# Side-chain edits in a minibinder for acyl carrier protein

The target is acyl carrier protein from Flavobacteriaceae.

Target sequence: MDKKEQFKKVKEIVTVYLPEDVPKEAISKESNLINELNINSANMVDIVLDVEDAFGIRLENSDMDQIHTIEDALNIINQKVVNKNN

Starting binder sequence: SPLPIKSKAYVDSWLMRFLAAKRTEESRSLVEQAASLYNRLEAATTLEEKQRLNAQLDTTMRKVEAAVAAQ

Backbone model:
């Protein structure tokens, strides 16, 4: 799965949990999940679980501590997917 | 004497701890339920509703902890 497809899939997942007043067009790689997309910790749980299922990976506490933007998530996802396939 | 309403900081820390913990399908589903209950608790507008949701959240958290401990 290439990075373009990874972004599309992450955007689809995040869109499910966006507050009603945040348009899906606000989602870009630079978007801060909490501060710009207004995703609370409970919705973050759901996003993490959906990401794990979608990519067949496991996210650890240290991974989640590093994720502030969509791009951060994509970098960690790609890293985990590459390592899984090795 | 209803249970004290759980703080955001407490619930945030709990969710992250148990999201990363050893998970079965059961405990994963229960963590998801806990997150949903907390969203509803934050959205609640009456003390009665907050107290009811807080009690449900506490029960769900205890189930997660028991399920993880049994693994």

All structures here, and the binding outcomes drawn from them, are computed rather than measured.

## 1. Met16Ser

If the starting binder is given Met16Ser, it will likely bind the target far worse. Met16, on the binder's first helix, only grazes target Ser41, Val45, Asn61 and Met64, yet with serine no reliable complex is predicted. Such light contacts do not explain the loss; methionine may also support the helix, which serine does poorly.

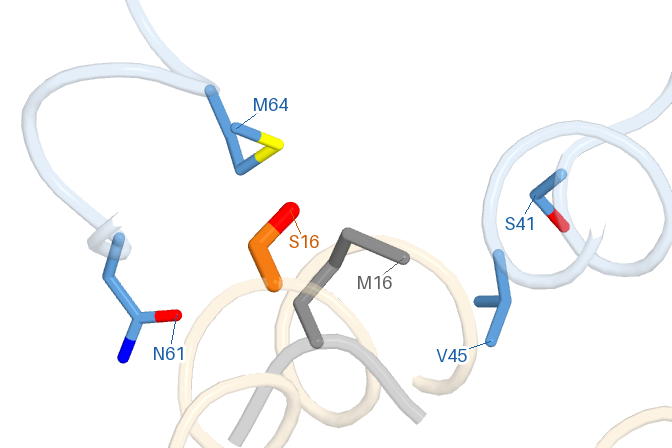
Met16Ser near target Ser41, Val45, Asn61 and Met64, with the old side chain gray, the new one orange and target residues blue. In every panel, a dashed line is a polar contact in that particular model; some don't hold up in repeat predictions, and the text doesn't count them.

## 2. Lys22Val

Here is what Lys22Val does to this binder: it sharply lowers predicted affinity. Lys22, also on the first helix, makes only glancing contact with target Arg58, but the valine variant cannot be placed with confidence. Valine's short, branched side chain may weaken the helix or remove a useful positive charge near an acidic target.

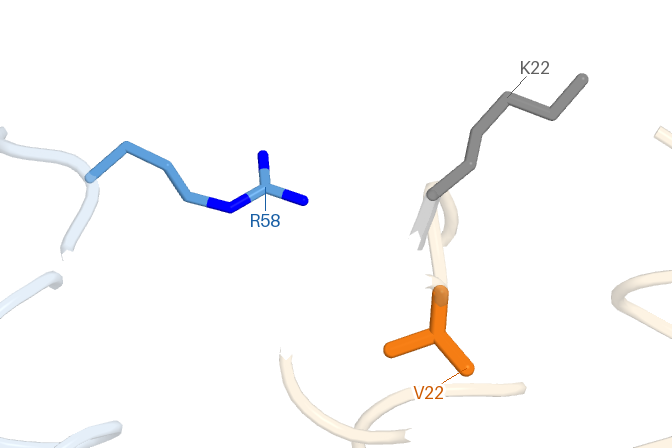
Lys22Val beside target Arg58, with the variant laid onto the earlier pose.

## 3. Val31Ile

Here Val31Ile is examined, and predicted binding is essentially unaffected. At this second-helix position, both side chains just brush target Val45. Elsewhere, the backbone of binder Ala20 gains a hydrogen bond to target Arg58, and binder Arg23 meets target Leu49. Neither brings a clear benefit, and the edit is not kept.

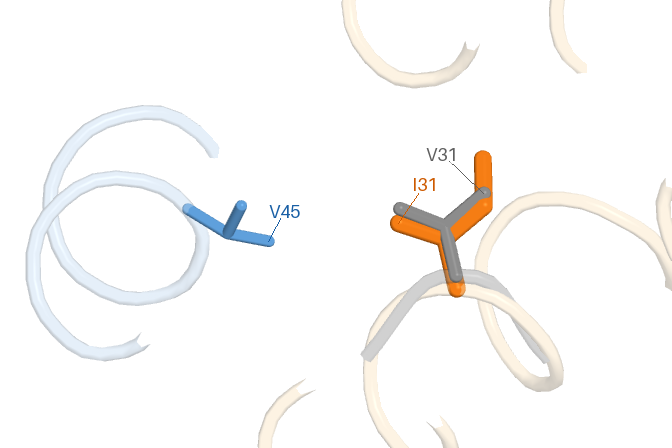
Val31Ile beside target Val45.

## 4. Ala43Lys

The effect of Ala43Lys on predicted binding is strongly detrimental. Binder Ala43, on the second helix, has no steady contact with the target, so contacts cannot explain why the variant lacks a convincing bound arrangement. A long, charged side chain might disturb the binder's own fold.

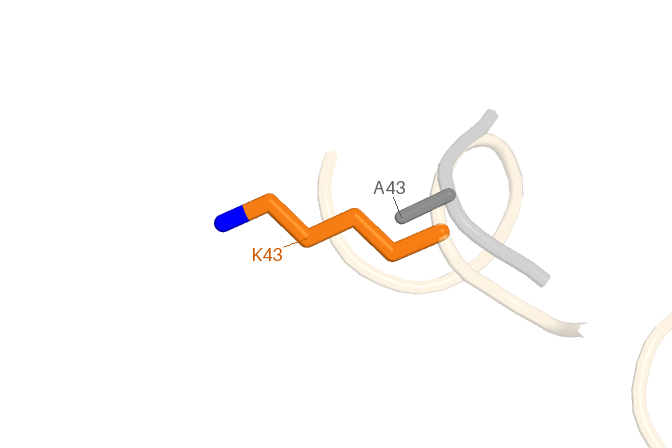
Ala43Lys, with no target residue close enough to draw.

## 5. Arg28Val

Given Arg28Val, the binder is expected to bind worse. From the second helix, Arg28 forms salt bridges with target Glu52 and Asp53, lies against target Leu49 and hydrogen-bonds to that residue's backbone. Valine lacks the charge and reach for this work, which probably explains why its docking is uncertain.

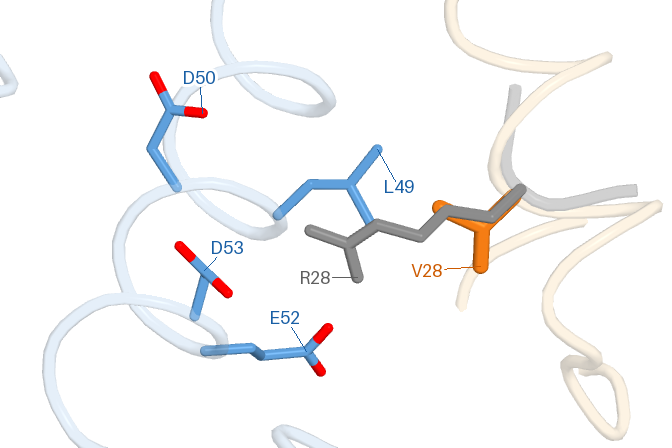
Arg28Val near target Leu49, Asp50, Glu52 and Asp53.

## 6. Asn39Asp

What Asn39Asp does to this binder is lower its predicted affinity greatly, leaving no dependable complex. Asn39, on the second helix, hydrogen-bonds to target Asn40 and Asn43. Aspartate has a similar shape but adds a negative charge, which may be unwelcome near target Asp46.

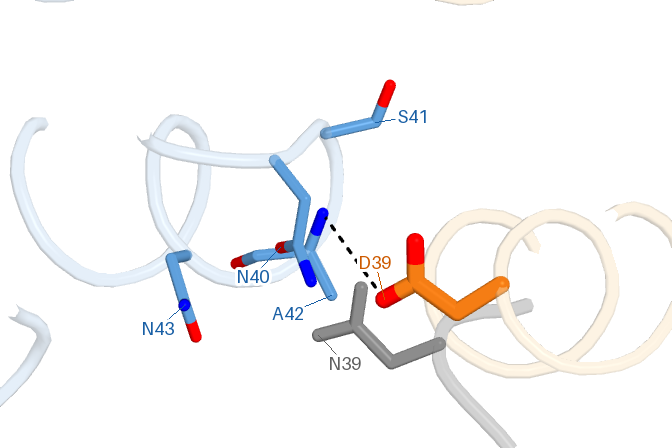
Asn39Asp near target Asn40, Ser41, Ala42 and Asn43.

## 7. Arg23Met

Here the edit is Arg23Met, and modelled binding is much diminished. Arg23, on the first helix, forms a salt bridge with target Glu52 and rests against target Arg58 despite their like charges. With methionine, the binder has no well-defined placement, suggesting that this arrangement depends on the charge pair. The starting design remains the running best.

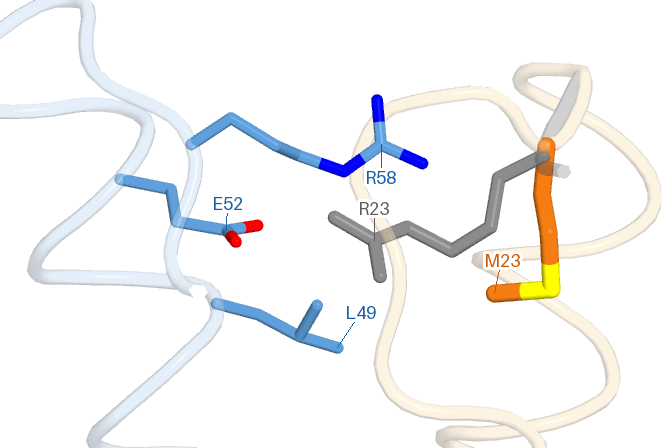
Arg23Met near target Leu49, Glu52 and Arg58, with the variant laid onto the earlier pose.

## 8. Leu19Phe

The effect of Leu19Phe on predicted binding is favorable. Leu19, on the first helix, sits against a hydrophobic patch formed by target Val45, Val48, Leu49 and Met64. Phenylalanine gives up Leu49, keeps the others and reaches target Glu60 and Asn61, so its broad ring plausibly covers this surface better.

The binder also shifts. Its Arg17 gains a backbone hydrogen bond to target Asn61, while its Lys22 meets target Val45 and forms a salt bridge with Asp46. Among the contacts lost is the hydrogen bond from binder Asp12 to target Ser41. This variant becomes the running best.

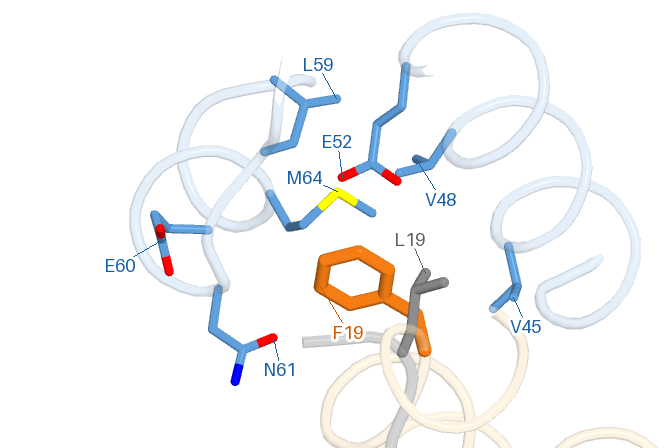
Leu19Phe among target Val45, Val48, Glu60, Asn61 and Met64.

## 9. Arg23Asp

If the running best is given Arg23Asp, it is predicted to bind better. The local contacts do not explain this: arginine pairs with target Glu52, touches Arg58 and hydrogen-bonds to the Leu59 backbone, whereas aspartate merely puts a like charge near Glu52.

The gain may come from relieving repulsion with target Arg58, or from another shift of the binder. Its Asp12 regains the hydrogen bond to target Ser41 and its Leu15 settles against target Ser41 and Ala42, while its Met16 and Arg17 lose contacts. Arg23Asp is carried forward with Leu19Phe.

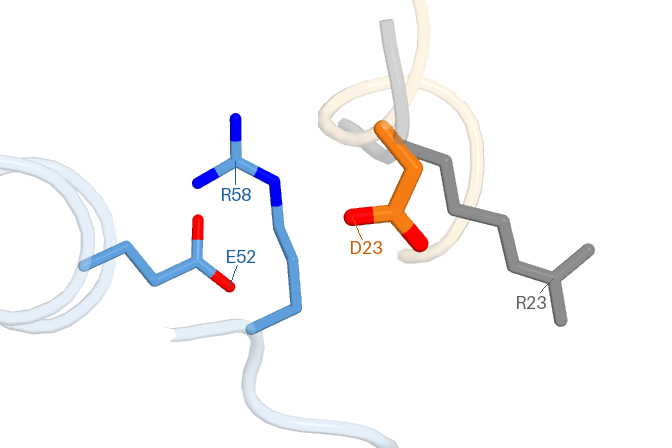
Arg23Asp near target Glu52 and Arg58, with the old binder laid onto the new pose.

## 10. Asn39Ser

Here is what Asn39Ser does: it leaves predicted affinity about unchanged. Asparagine's hydrogen bonds to target Asn40 and Asn43 give way to faint contact with target Ala42 and Asn43. Those bonds thus seem dispensable here, pointing to charge as the likelier problem with Asn39Asp. The running best retains asparagine.

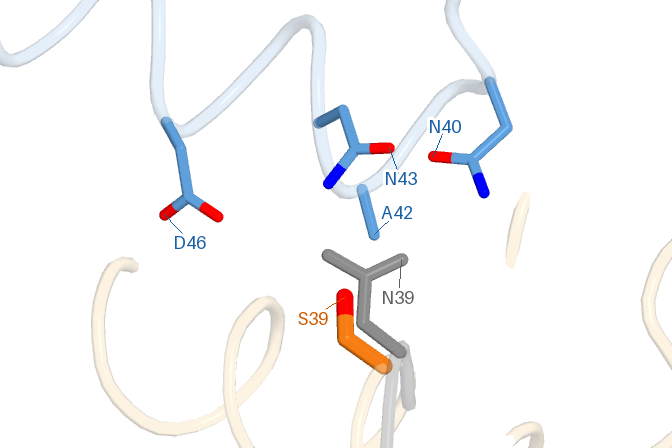
Asn39Ser near target Asn40, Ala42, Asn43 and Asp46.

## 11. Phe19Leu

Here the reversal Phe19Leu is examined, and predicted binding is greatly diminished. The ring contacts target Val48, Glu60, Asn61 and Met64, and leucine yields no trustworthy complex. Since leucine serves in the starting design, the arrangement adopted with binder Asp23 appears to depend especially on the larger side chain.

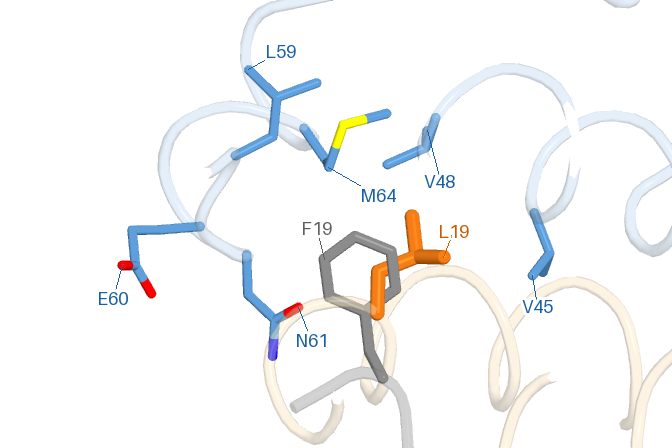
Phe19Leu among target Val45, Val48, Leu59, Glu60, Asn61 and Met64.

## 12. Val31Leu

The effect of Val31Leu on computed binding is detrimental. Leucine packs against target Val45, which valine only skims, and binder Arg28 is no longer close to the like charge of target Arg58. Both changes look helpful, so the contacts leave the result unexplained. The earlier tolerance of isoleucine hints that branching close to the backbone fits better here.

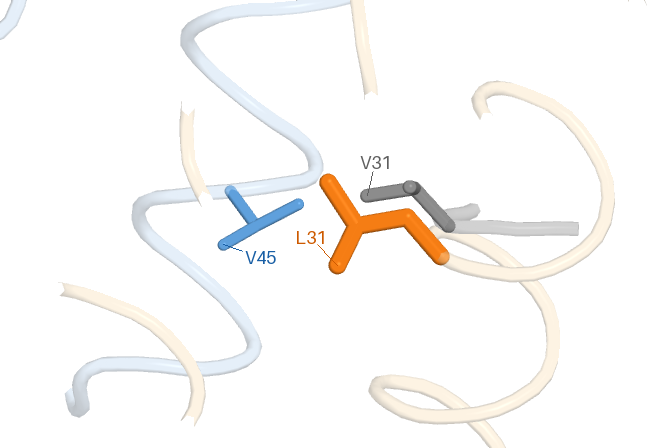
Val31Leu beside target Val45.

## 13. Lys22Val

If the present running best is given Lys22Val, it will likely bind far worse. Binder Lys22 now lies along target Val48, Leu49 and Glu52, forming a salt bridge with Glu52 and a hydrogen bond to the Leu59 backbone. It seems to have inherited the polar role of binder Arg23. Valine can supply neither bond, and the variant's position on the target is unresolved.

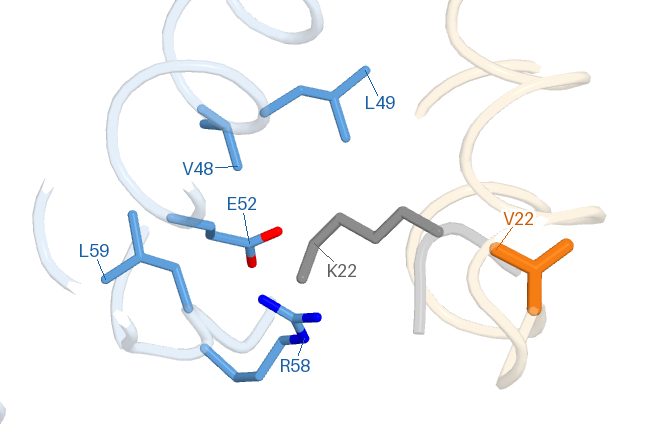
Lys22Val near target Val48, Leu49, Glu52, Arg58 and Leu59, with the variant laid onto the earlier pose.

## 14. Ala35Tyr

What Ala35Tyr does is lower predicted affinity steeply. Ala35, on the binder's second helix, fits against target Ala42 and Val45, and with tyrosine no credible complex emerges. A methyl group lets helices approach closely, whereas a bulky ring probably holds them apart.

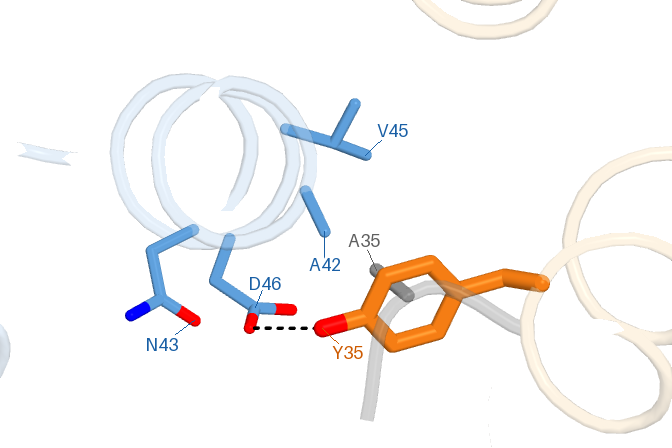
Ala35Tyr near target Ala42, Asn43, Val45 and Asp46.

## 15. Lys22Phe

Here Lys22Phe is examined. Modelled binding is severely diminished, and the binding geometry becomes uncertain. Phenylalanine could in principle cover target Val48 and Leu49, but it cannot replace lysine's bonds to target Glu52 and Leu59. Together with the valine variants, this suggests that hydrophobic surface alone is insufficient here.

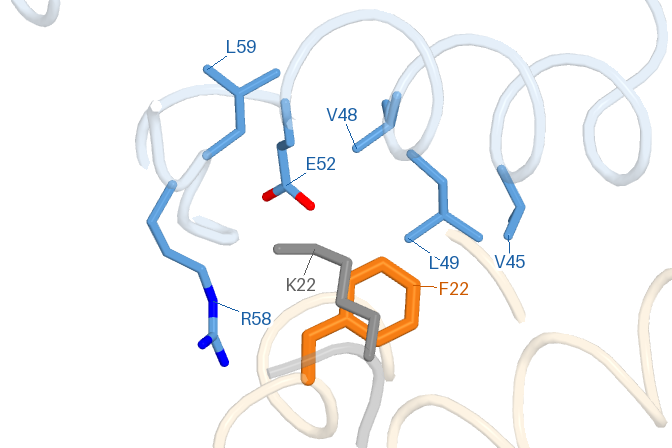
Lys22Phe near target Val45, Val48, Leu49, Glu52, Arg58 and Leu59.

## 16. Arg28Met

The effect of Arg28Met on predicted binding is highly unfavorable, with no secure placement for the binder. Methionine keeps much of arginine's length, but cannot form its salt bridges to target Glu52 and Asp53 or its hydrogen bond to the Leu49 backbone. Since short and long nonpolar replacements both lose ground, the charged tip probably matters most.

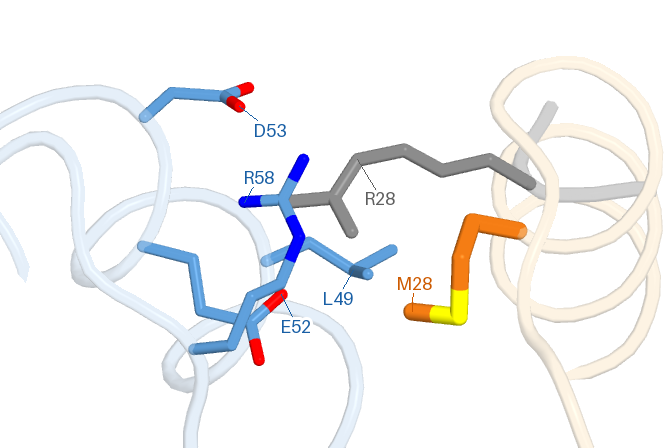
Arg28Met near target Leu49, Glu52, Asp53 and Arg58, with the variant laid onto the earlier pose.

## 17. Leu15Asn

Given Leu15Asn, the binder is expected to bind better. Leu15, on the first helix, touches target Ser41, Ala42 and Val45. Asparagine keeps the Val45 contact and hydrogen-bonds to Ser41, while binder Phe19 gains contact with target Leu59. An amide may suit this boundary between polar and hydrophobic surface better than leucine does. The edit joins the running best.

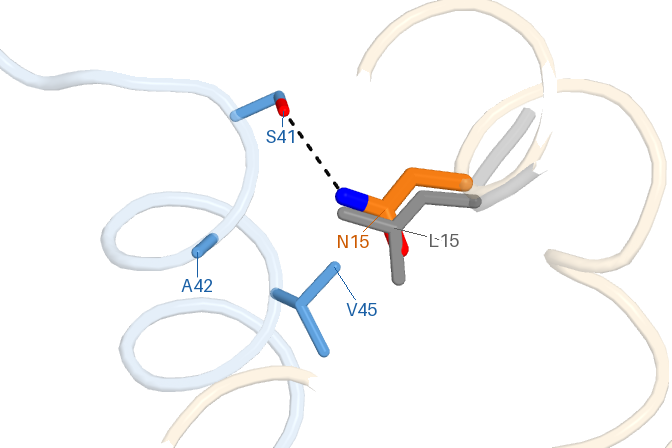
Leu15Asn near target Ser41, Ala42 and Val45.

## 18. Glu32Arg

Here is what Glu32Arg does: it lowers predicted affinity. Glu32, on the second helix, rests on target Leu49 near the like charge of Asp46. Arginine keeps that packing and forms salt bridges with target Asp46, Asp50 and Asp53. However, binder Lys22 loses contact with target Val48 and approaches the positive Arg58, and binder Ala35 leaves target Val45. These costs may outweigh the new charge pairs.

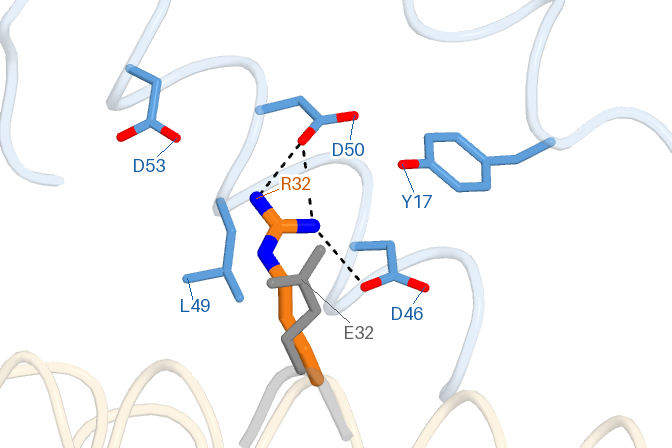
Glu32Arg near target Tyr17, Asp46, Leu49, Asp50 and Asp53.

## 19. Asp23Arg

Here the reversal Asp23Arg is examined, and predicted binding is diminished. Arginine recovers its salt bridge with target Glu52 and its hydrogen bond to the Leu59 backbone, again beside target Arg58. But the binder shifts, separating its Asn15, Phe19 and Lys22 from target Val45, Leu59 and Val48, respectively. With Phe19 present, Arg23 may compete for a site better served by Lys22. Aspartate stays.

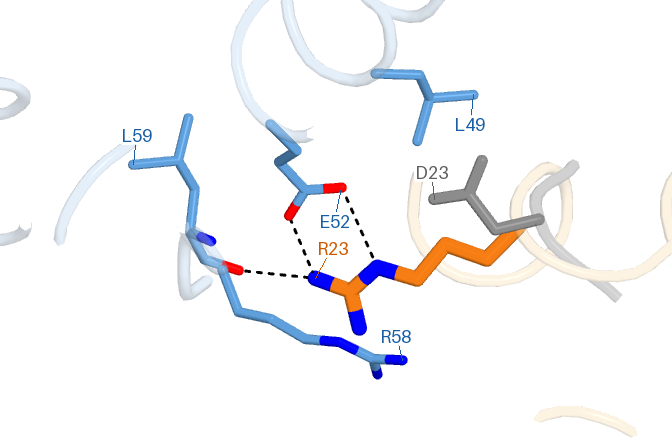
Asp23Arg near target Leu49, Glu52, Arg58 and Leu59, with the old binder laid onto the new pose.

## What the target wants from a binder

The best design overall combines Leu15Asn, Leu19Phe and Arg23Asp. It has a confidently modelled interface and is predicted to bind far better than the start.

Final binder sequence: SPLPIKSKAYVDSWNMRFFAAKDTEESRSLVEQAASLYNRLEAATTLEEKQRLNAQLDTTMRKVEAAVAAQ

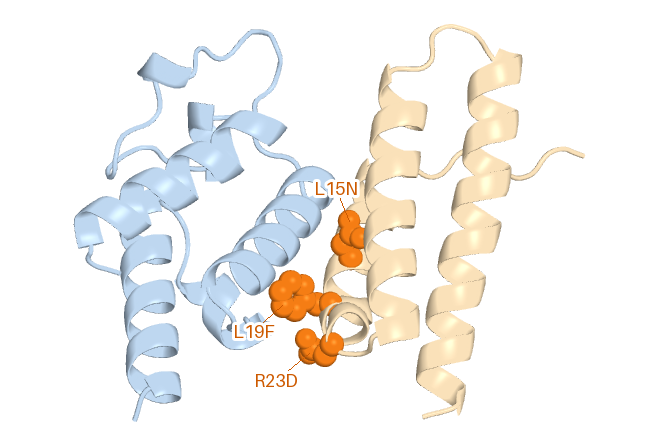
The final complex, with the target pale blue, the binder pale orange and side chains that differ from the start as orange spheres.

On the binder's first helix, the predictions favor an aromatic ring at position 19, covering target Val48, Met64 and the stretch from Leu59 to Asn61. Polar residues at binder positions 12 and 15 hydrogen-bond to target Ser41, and lysine at 22 reaches target Glu52 and the Leu59 backbone. With Phe19 in place, aspartate is preferred to arginine at 23.

On the second helix, they favor arginine at 28 for target Glu52 and Asp53, and a small side chain at 35 against target Ala42 and Val45. Position 31 accepts valine or isoleucine, and 39 accepts neutral asparagine or serine. Binder Tyr38 and Glu42 contact target Ala42 and Asn40, respectively, although no variant tests them.

The predictions disfavor nonpolar replacements at binder positions 22 and 28, bulk at 35, negative charge at 39 and leucine at 31. In the starting design they also disfavor serine at 16, methionine at 23 and lysine at 43. Extra salt bridges, as from arginine at 32, appear not to pay when packing against target Val45 and Val48 is lost.